# Binding the helical face of holo-[acyl-carrier-protein] synthase

An arginine projects from a helix of holo-[acyl-carrier-protein] synthase, offering a binder both a charged tip to pair with and a long stem to lie against. Beside it is a nonpolar patch bordered by more arginines. Every structure and binding outcome described here is computed, and none comes from measurement.

Target sequence: MIYGIGLDITELKRIASMAGRQKRFAERILTRSELDQYYELSEKRKNEFLAGRFAAKEAFSKAFGTGIGRQLSFQDIEIRKDQNGKPYIICTKLSQAAVHVSITHTKEYAAAQVVIERLSS

Starting minibinder, 65 residues: DVLDILADLTEDQLRAASEYYREELPDGDPDDVEAFGRFLKENILKGVDEDDAEFIALILYNRFQ

Structure prediction before any mutation:
């Protein structure tokens, strides 16, 4: 049964502008594991990665129902990839749920969609 | 902390931010979130530093879309 659906679209130049002005911007969005990946990327790929993760976490927060805030932080949400390169989400605030995510980008936008399914025992 | 500040916004403060987003924020400005952060800092989030206000502005910008 679907618990929630979230969609987000974010402009790459907006994320790049924030990252350029605030040294800790990426740290506010990314988990430690995600930061390790981020720092190994070229500057162009860094911006795509950061924008994609931001969009995915915002979409997740919408599917979760609270948005980002006291109940759910960016650090509670981690995007990983499986052996086929398919993204998936680990969230410390969820139990007994399946989470599906898709992330895409163009030159100008990053977009993500999240579906949270409640699992029955 | 910045997520605590966001969580503590009153209904009236959120309405004021939403009205600015919808009615006053410059369309097509490449740094529109910077302008939104300045509005928040000056009118709603007095005493919050500029980087924090701008980060809150980014979250609200995305929420109000």
């Amino acid at each position: 049964m679907i618990y929630g659906i979230g969609l987000d679209i974010t402009e790459l130049k907006r994320i790049a502008s924030m990252a350029g002005r605030q040294k800790r911007f990426a740290e506010r969005i990314l988990t430690r594991s995600e930061l390790d990946q981020y720092y190994e990327l070229s500057e162009k790929r860094k911006n795509e990665f950061l924008a994609g993760r931001f969009a995915a976490k915002e979409a997740f927060s919408k599917a979760f129902g609270t948005g980002i805030g006291r109940q759910l932080s960016f650090q509670d949400i981690e995007i990983r990839k499986d052996q086929n390169g398919k993204p998936y989400i680990i969230c410390t605030k969820l139990s007994q749920a399946a989470v599906h995510v898709s992330i895409t980008h163009t030159k100008e936008y990053a977009a993500a969609q999240v579906v949270i399914e409640r699992l029955s025992s | 902390d910045v997520l605590d500040i966001l969580a503590d916004l009153t209904e009236d403060q959120l309405r004021a931010a939403s009205e600015y987003y919808r009615e006053e924020l410059p369309d097509g400005d490449p740094d529109d979130v910077e302008a939104f952060g300045r509005f928040l800092k000056e009118n709603i989030l007095k005493g919050v530093d500029e980087d924090d206000a701008e980060f809150i502005a980014l979250i609200l910008y995305n929420r109000f879309q």

That arginine is target R14. At the start, binder helix 4 lays F55, L58 and I59 across the nonpolar patch, helix 3 meets target R14 and R21, and helix 1 lies along the loop carrying target R70. Each step edits the incumbent, the best design so far, and edits always name binder residues.

## The arginine rim and the nonpolar patch

Problem 1. Can the Q13E/D31N variant out-bind the starting design in the prediction?

Solution. No, it falls short. Binder position 13 has no lasting target contact in either form. Binder D31 hydrogen-bonds to target S17 and pairs with R21, whereas neutral N31 makes a backbone hydrogen bond with target R14. Salt bridges to target R14 and R70 also disappear, so the cost may reflect a wider shift in the pose. The starting design stays.

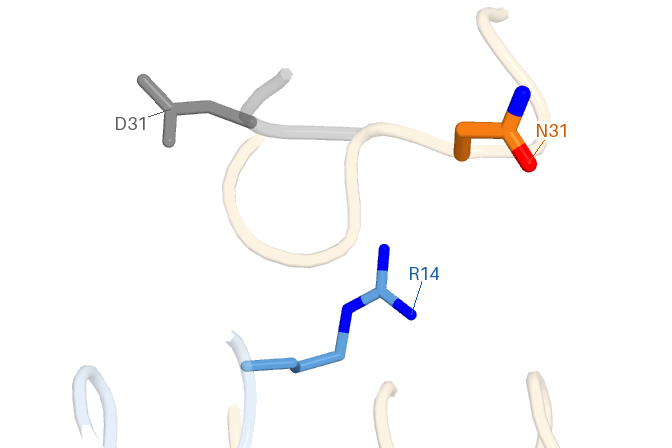
D31N near target R14, with the old binder laid onto the new pose, the old side chain gray, the new one orange and the target blue. Dashes in these pictures mark polar contacts in a single prediction; the text goes by what most predictions agree on, which may be fewer bonds.

Problem 2. Does E54Y/I59Y render the binder less effective at binding the target, as modelled?

Solution. Yes, less effective. Binder Y54 rests against target M18 and R21 but lacks the glutamate's salt bridge to R21. Binder Y59 leaves target F74 for E58 and I68, hydrogen-bonding to the latter's backbone. The new contacts may not repay the loss of a charge pair and a nonpolar fit, though neither edit is tested alone.

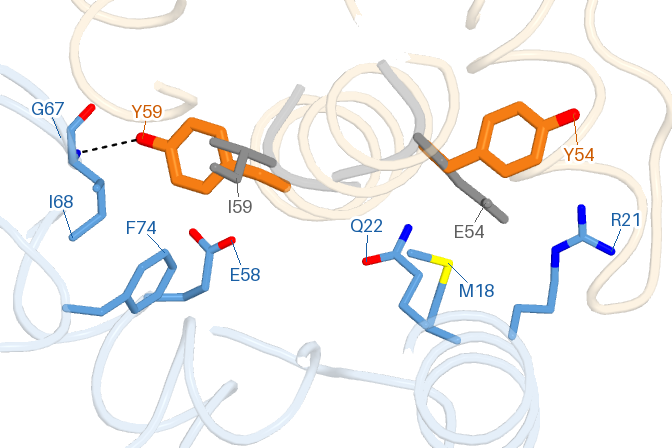
E54Y and I59Y among target M18, R21, E58, I68 and F74.

Problem 3. Is predicted binding lower or higher after D31E/Y61F?

Solution. Neither; essentially the same. Binder E31 lets go of target S17 and R21. Binder F61 still leans on target R14 but has no hydroxyl to bond with it. These polar links therefore look dispensable. A tie leaves the incumbent in place.

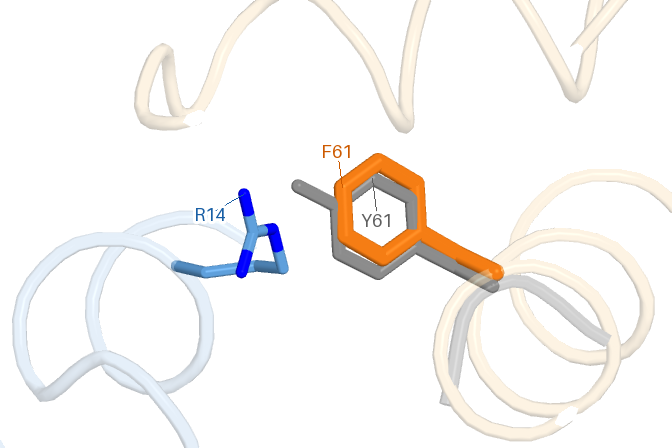
Y61F beside target R14.

Problem 4. Is the E54L/R63K variant expected to out-bind the incumbent?

Solution. No, it falls short. Binder L54 exchanges the salt bridge to target R21 for nonpolar contact with M18 and R21. Binder K63, with a smaller charged head than arginine, loses the hydrogen bond to the backbone of target I68. Either loss could matter, although this setback shares an uncharged position 54 with step 2.

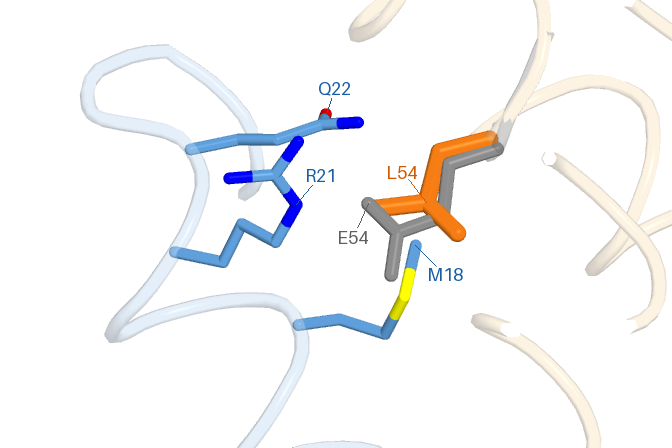
E54L with target M18, R21 and Q22.

Problem 5. Does L58N/I59W make the binder less effective in the prediction?

Solution. Yes, far less effective. Binder L58 nestles among target R14, M18, F25 and F54. Its replacement, N58, hydrogen-bonds to R14 but loses F54, while binder W59 trades target F74 for a hydrogen bond to E58. Burying an amide among nonpolar groups is a likely cost, since it must shed water, and the bulky tryptophan may add to it.

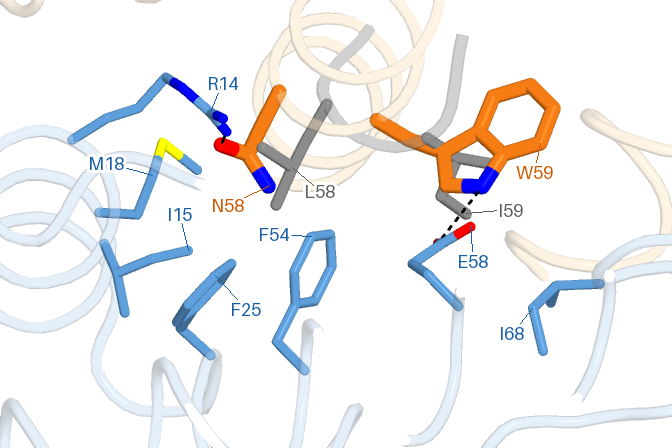
L58N and I59W amid target R14, M18, F25, F54 and E58.

Problem 6. Is computed binding lower or higher after P30E/Q65M?

Solution. Neither; about the same. In a binder loop, P30 rests on target K13, which E30 only grazes despite its opposite charge. The binder's terminal residue brushes target I9 and R14 as glutamine, and target D8 and I9 as methionine. Neither new side chain finds a firm partner.

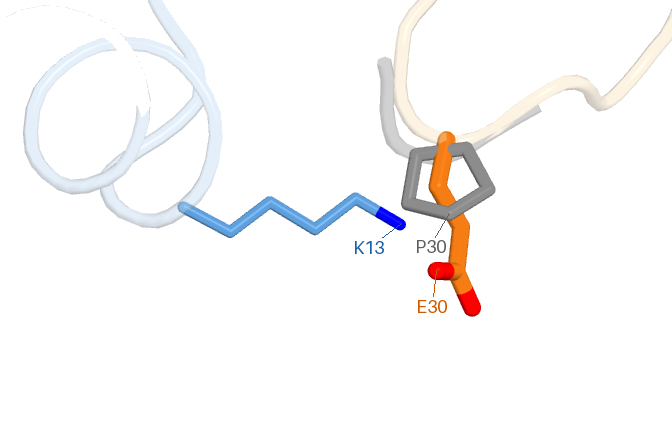
P30E next to target K13.

Problem 7. Can the D32Y/Y61W variant out-bind the incumbent, as modelled?

Solution. No, it falls short. On binder helix 3, Y32 gives up the aspartate's salt bridge and hardly reaches target R14, while binder W61 keeps contact with R14 but loses the hydrogen bond. Larger rings may fit poorly around this arginine, but the separate effects of the edits are unknown.

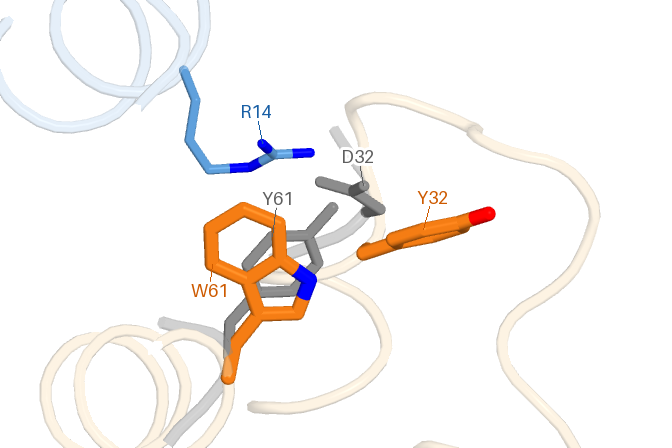
D32Y and Y61W around target R14.

## The target loop and the flanks of helix 4

Problem 8. Is A7S/Y61M predicted to render the binder less effective?

Solution. No, more effective, and both edits enter the incumbent. On binder helix 1, S7 keeps alanine's contact with target R70 and adds a hydrogen bond to its backbone. A small hydroxyl suits a loop with exposed peptide groups. Flexible binder M61 lies against target R14 without tyrosine's hydrogen bond. Elsewhere, binder E50 pairs with target R21 and binder Q65 bonds to the backbone of target I9, while binder D31 loses its links. The gain belongs to the edits jointly.

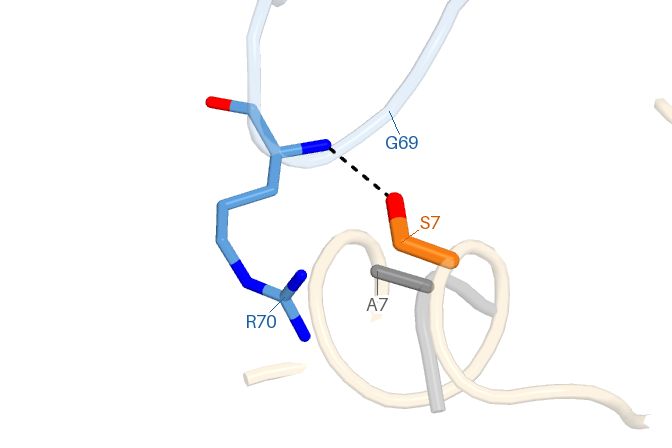
A7S alongside target G69 and R70.

Problem 9. Is modelled binding lower or higher after D51A/E54D?

Solution. Neither; essentially the same. Binder A51 loses some contact with target Q22 but retains the backbone hydrogen bond. Binder D54 still touches target M18 but no longer bridges to R21. Set beside steps 2 and 4, this suggests that negative charge here may matter more than the particular salt bridge.

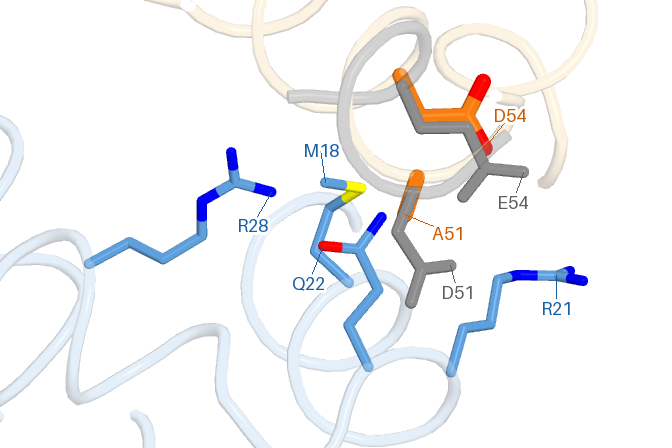
D51A and E54D near target M18, R21, Q22 and R28.

Problem 10. Can the G28T/M61F variant out-bind the incumbent in the prediction?

Solution. No, it ties. Binder T28 loses glycine's faint touch on target K13, and binder F61 covers target R14 as methionine does. Since phenylalanine also stands in for tyrosine in step 3, the gain in step 8 may owe more to S7, though the evidence is indirect.

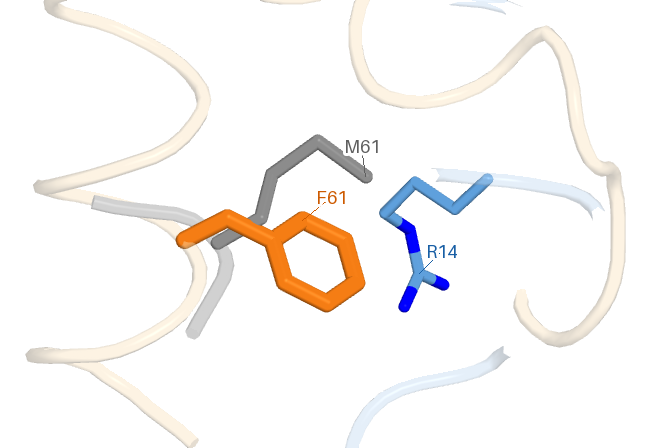
M61F against target R14.

## Along helix 4 to the target strand

Problem 11. Does L58Y/I59W leave the binder less effective at binding, as computed?

Solution. Yes, less effective. Binder Y58 keeps leucine's neighbours and adds target I15. Binder W59 again leaves target F74, now meeting F54 and hydrogen-bonding to E58. Meanwhile, binder L3 slips off target I68 and binder D32 loses its bridge to target R14. The larger rings may push other parts of the binder out of place.

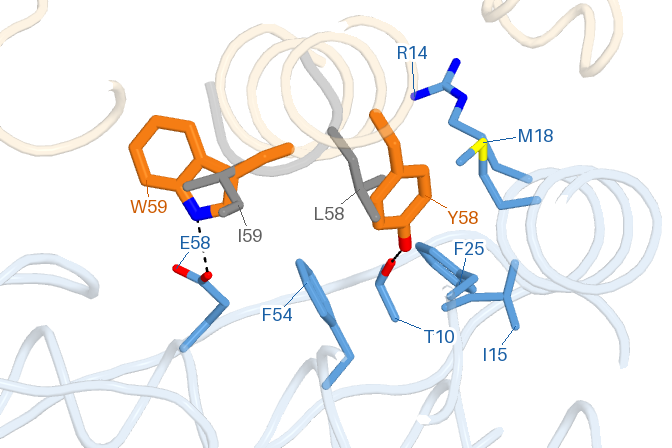
L58Y and I59W among target R14, I15, M18, F25, F54 and E58.

Problem 12. Is predicted binding lower or higher after D52Y/L58T?

Solution. Lower. Binder Y52 lies against target R28 where aspartate forms a salt bridge. Binder T58, shorter and more polar than leucine, holds target M18 and F25 but loses R14 and F54. An underfilled patch and a missing charge pair are both plausible causes.

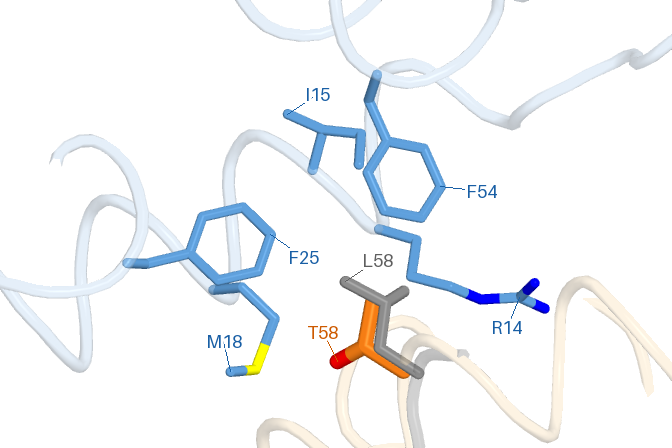
L58T facing target R14, I15, M18, F25 and F54.

Problem 13. Is the V33I/N62S variant expected to out-bind the incumbent?

Solution. Yes, it is, and both edits are carried forward. In the incumbent, binder V33 touches target M18, and the longer I33 reaches R14 too. Binder S62 gives up asparagine's contact with target F54, keeps the hydrogen bond to target D8 on the strand, and adds one to target E58 and a backbone bond with K62. A compact hydroxyl may fit these acidic neighbours better than an amide. Binder I59 also gains target I68.

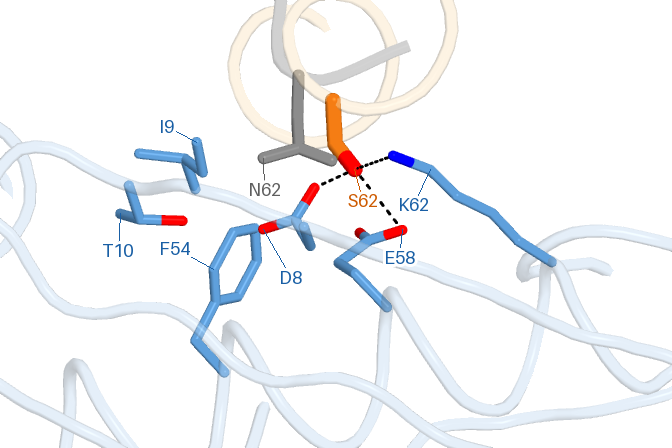
N62S with target D8, F54, E58 and K62.

Problem 14. Does E24N/S62N render the binder less effective, as modelled?

Solution. Yes, less effective. Restoring binder N62 preserves the hydrogen bond to target D8 but removes those to E58 and K62. Binder position 24 does not engage the target in either form, so this step comes close to isolating position 62 and supports serine as a contributor in step 13. The incumbent keeps S62.

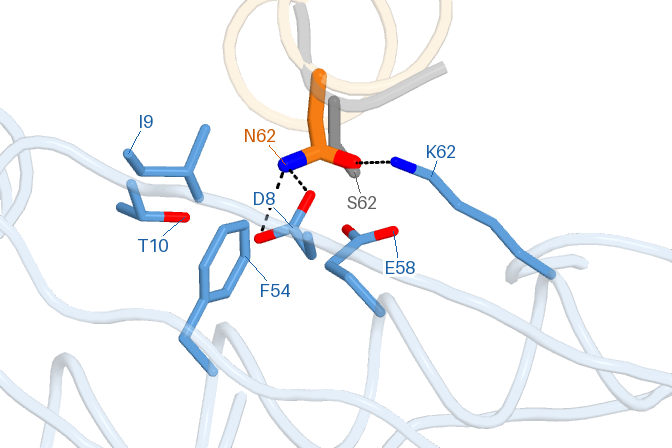
S62N with target D8, F54, E58 and K62.

## The binder's other helices and loops

Problem 15. Is computed binding lower or higher after V2P/D32N?

Solution. Neither; essentially the same. Binder position 2 skims target R28 either way. Binder N32 loses the salt bridge to target R14 and scarcely meets it. Losing that bridge is therefore unlikely to explain step 7 by itself.

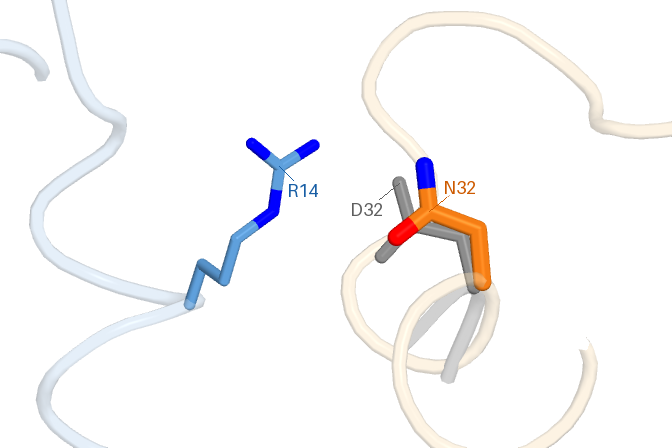
D32N beside target R14.

Problem 16. Can the L9M/D29N variant out-bind the incumbent in the prediction?

Solution. No, it ties. Both positions lie in binder loops and form no lasting target contact before or after. Exchanging one nonpolar chain for another and removing a charge seem to matter little there.

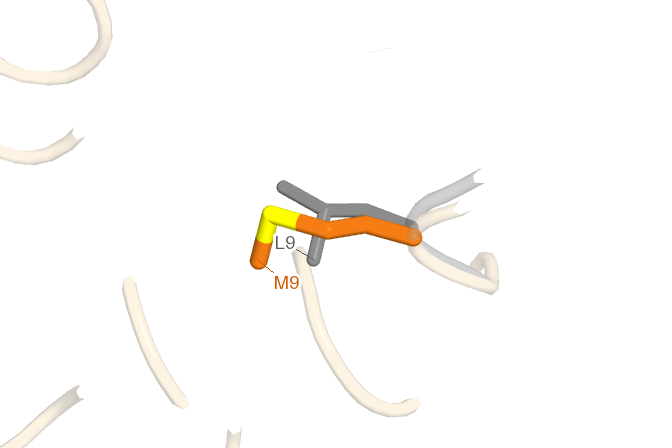
L9M, with no target residue near enough to draw.

Problem 17. Is T10S/K41R expected to make the binder less effective?

Solution. No; equally effective. Binder loop position 10 keeps a hydroxyl, and position 41 on helix 3 keeps a positive charge. Neither engages the target in either form, and the interface contacts are unchanged.

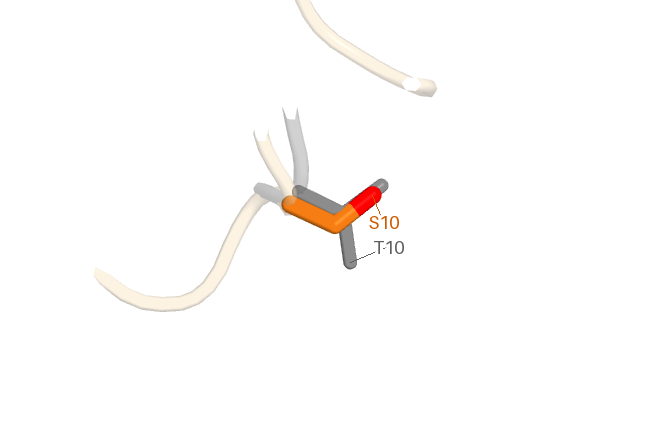
T10S, with no target residue within drawing distance.

Problem 18. Is modelled binding lower or higher after V2P/A35I?

Solution. Neither; about the same. Binder P2 only brushes target R28, as valine does, and proline is often tolerated at the start of a helix. On binder helix 3, I35 adds bulk but, like alanine, finds no steady partner on the target.

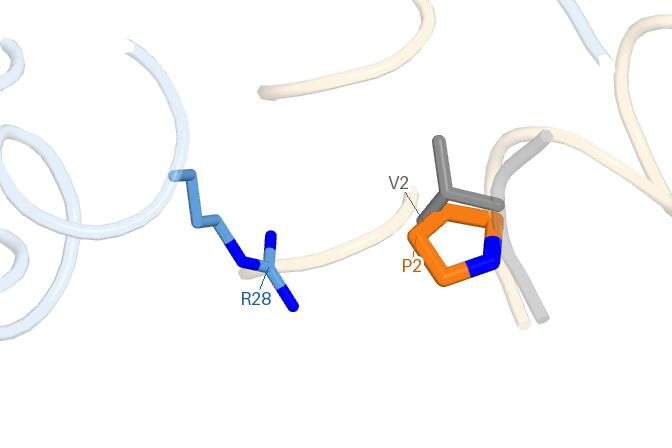
V2P near target R28.

## The whole interface

The best design is the incumbent from step 13, carrying A7S/V33I/Y61M/N62S. It is predicted to bind far better than the starting design, and its interface is modelled with confidence.

Final sequence: DVLDILSDLTEDQLRAASEYYREELPDGDPDDIEAFGRFLKENILKGVDEDDAEFIALILMSRFQ

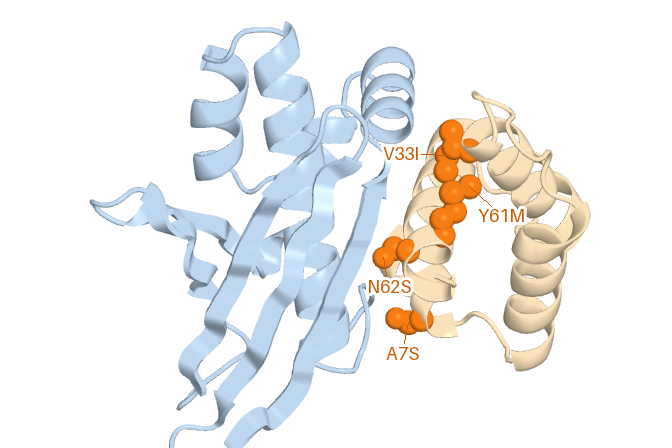
The final complex, with the target pale blue, the binder pale orange and the side chains changed by A7S/V33I/Y61M/N62S as orange spheres.

The predictions favor a nonpolar core on binder helix 4: L58 among target R14, I15, M18, F25 and F54, and I59 against target I68 and F74. Binder F55, never edited, adds a ring against target F25, R28, I29 and F74. Beside this core, binder I33 and M61 cover target R14, and phenylalanine also serves at position 61.

At the edges, the predictions favor small hydroxyls: binder S62 beside target D8 and E58 and, less certainly, S7 at the backbone of target R70. Acidic binder residues meet the target's arginines, with D4 and D8 at R70, E34 and E54 at R21, and D52 at R28. Not every charge pair is needed, as the tie with binder N32 suggests.

The changes to avoid, all inferred from paired edits, are polar or bulky replacements for binder L58, large rings at 59 or at 32 and 61 together, and uncharged replacements at 52 or 54. Edits away from the interface leave predicted binding much as it is.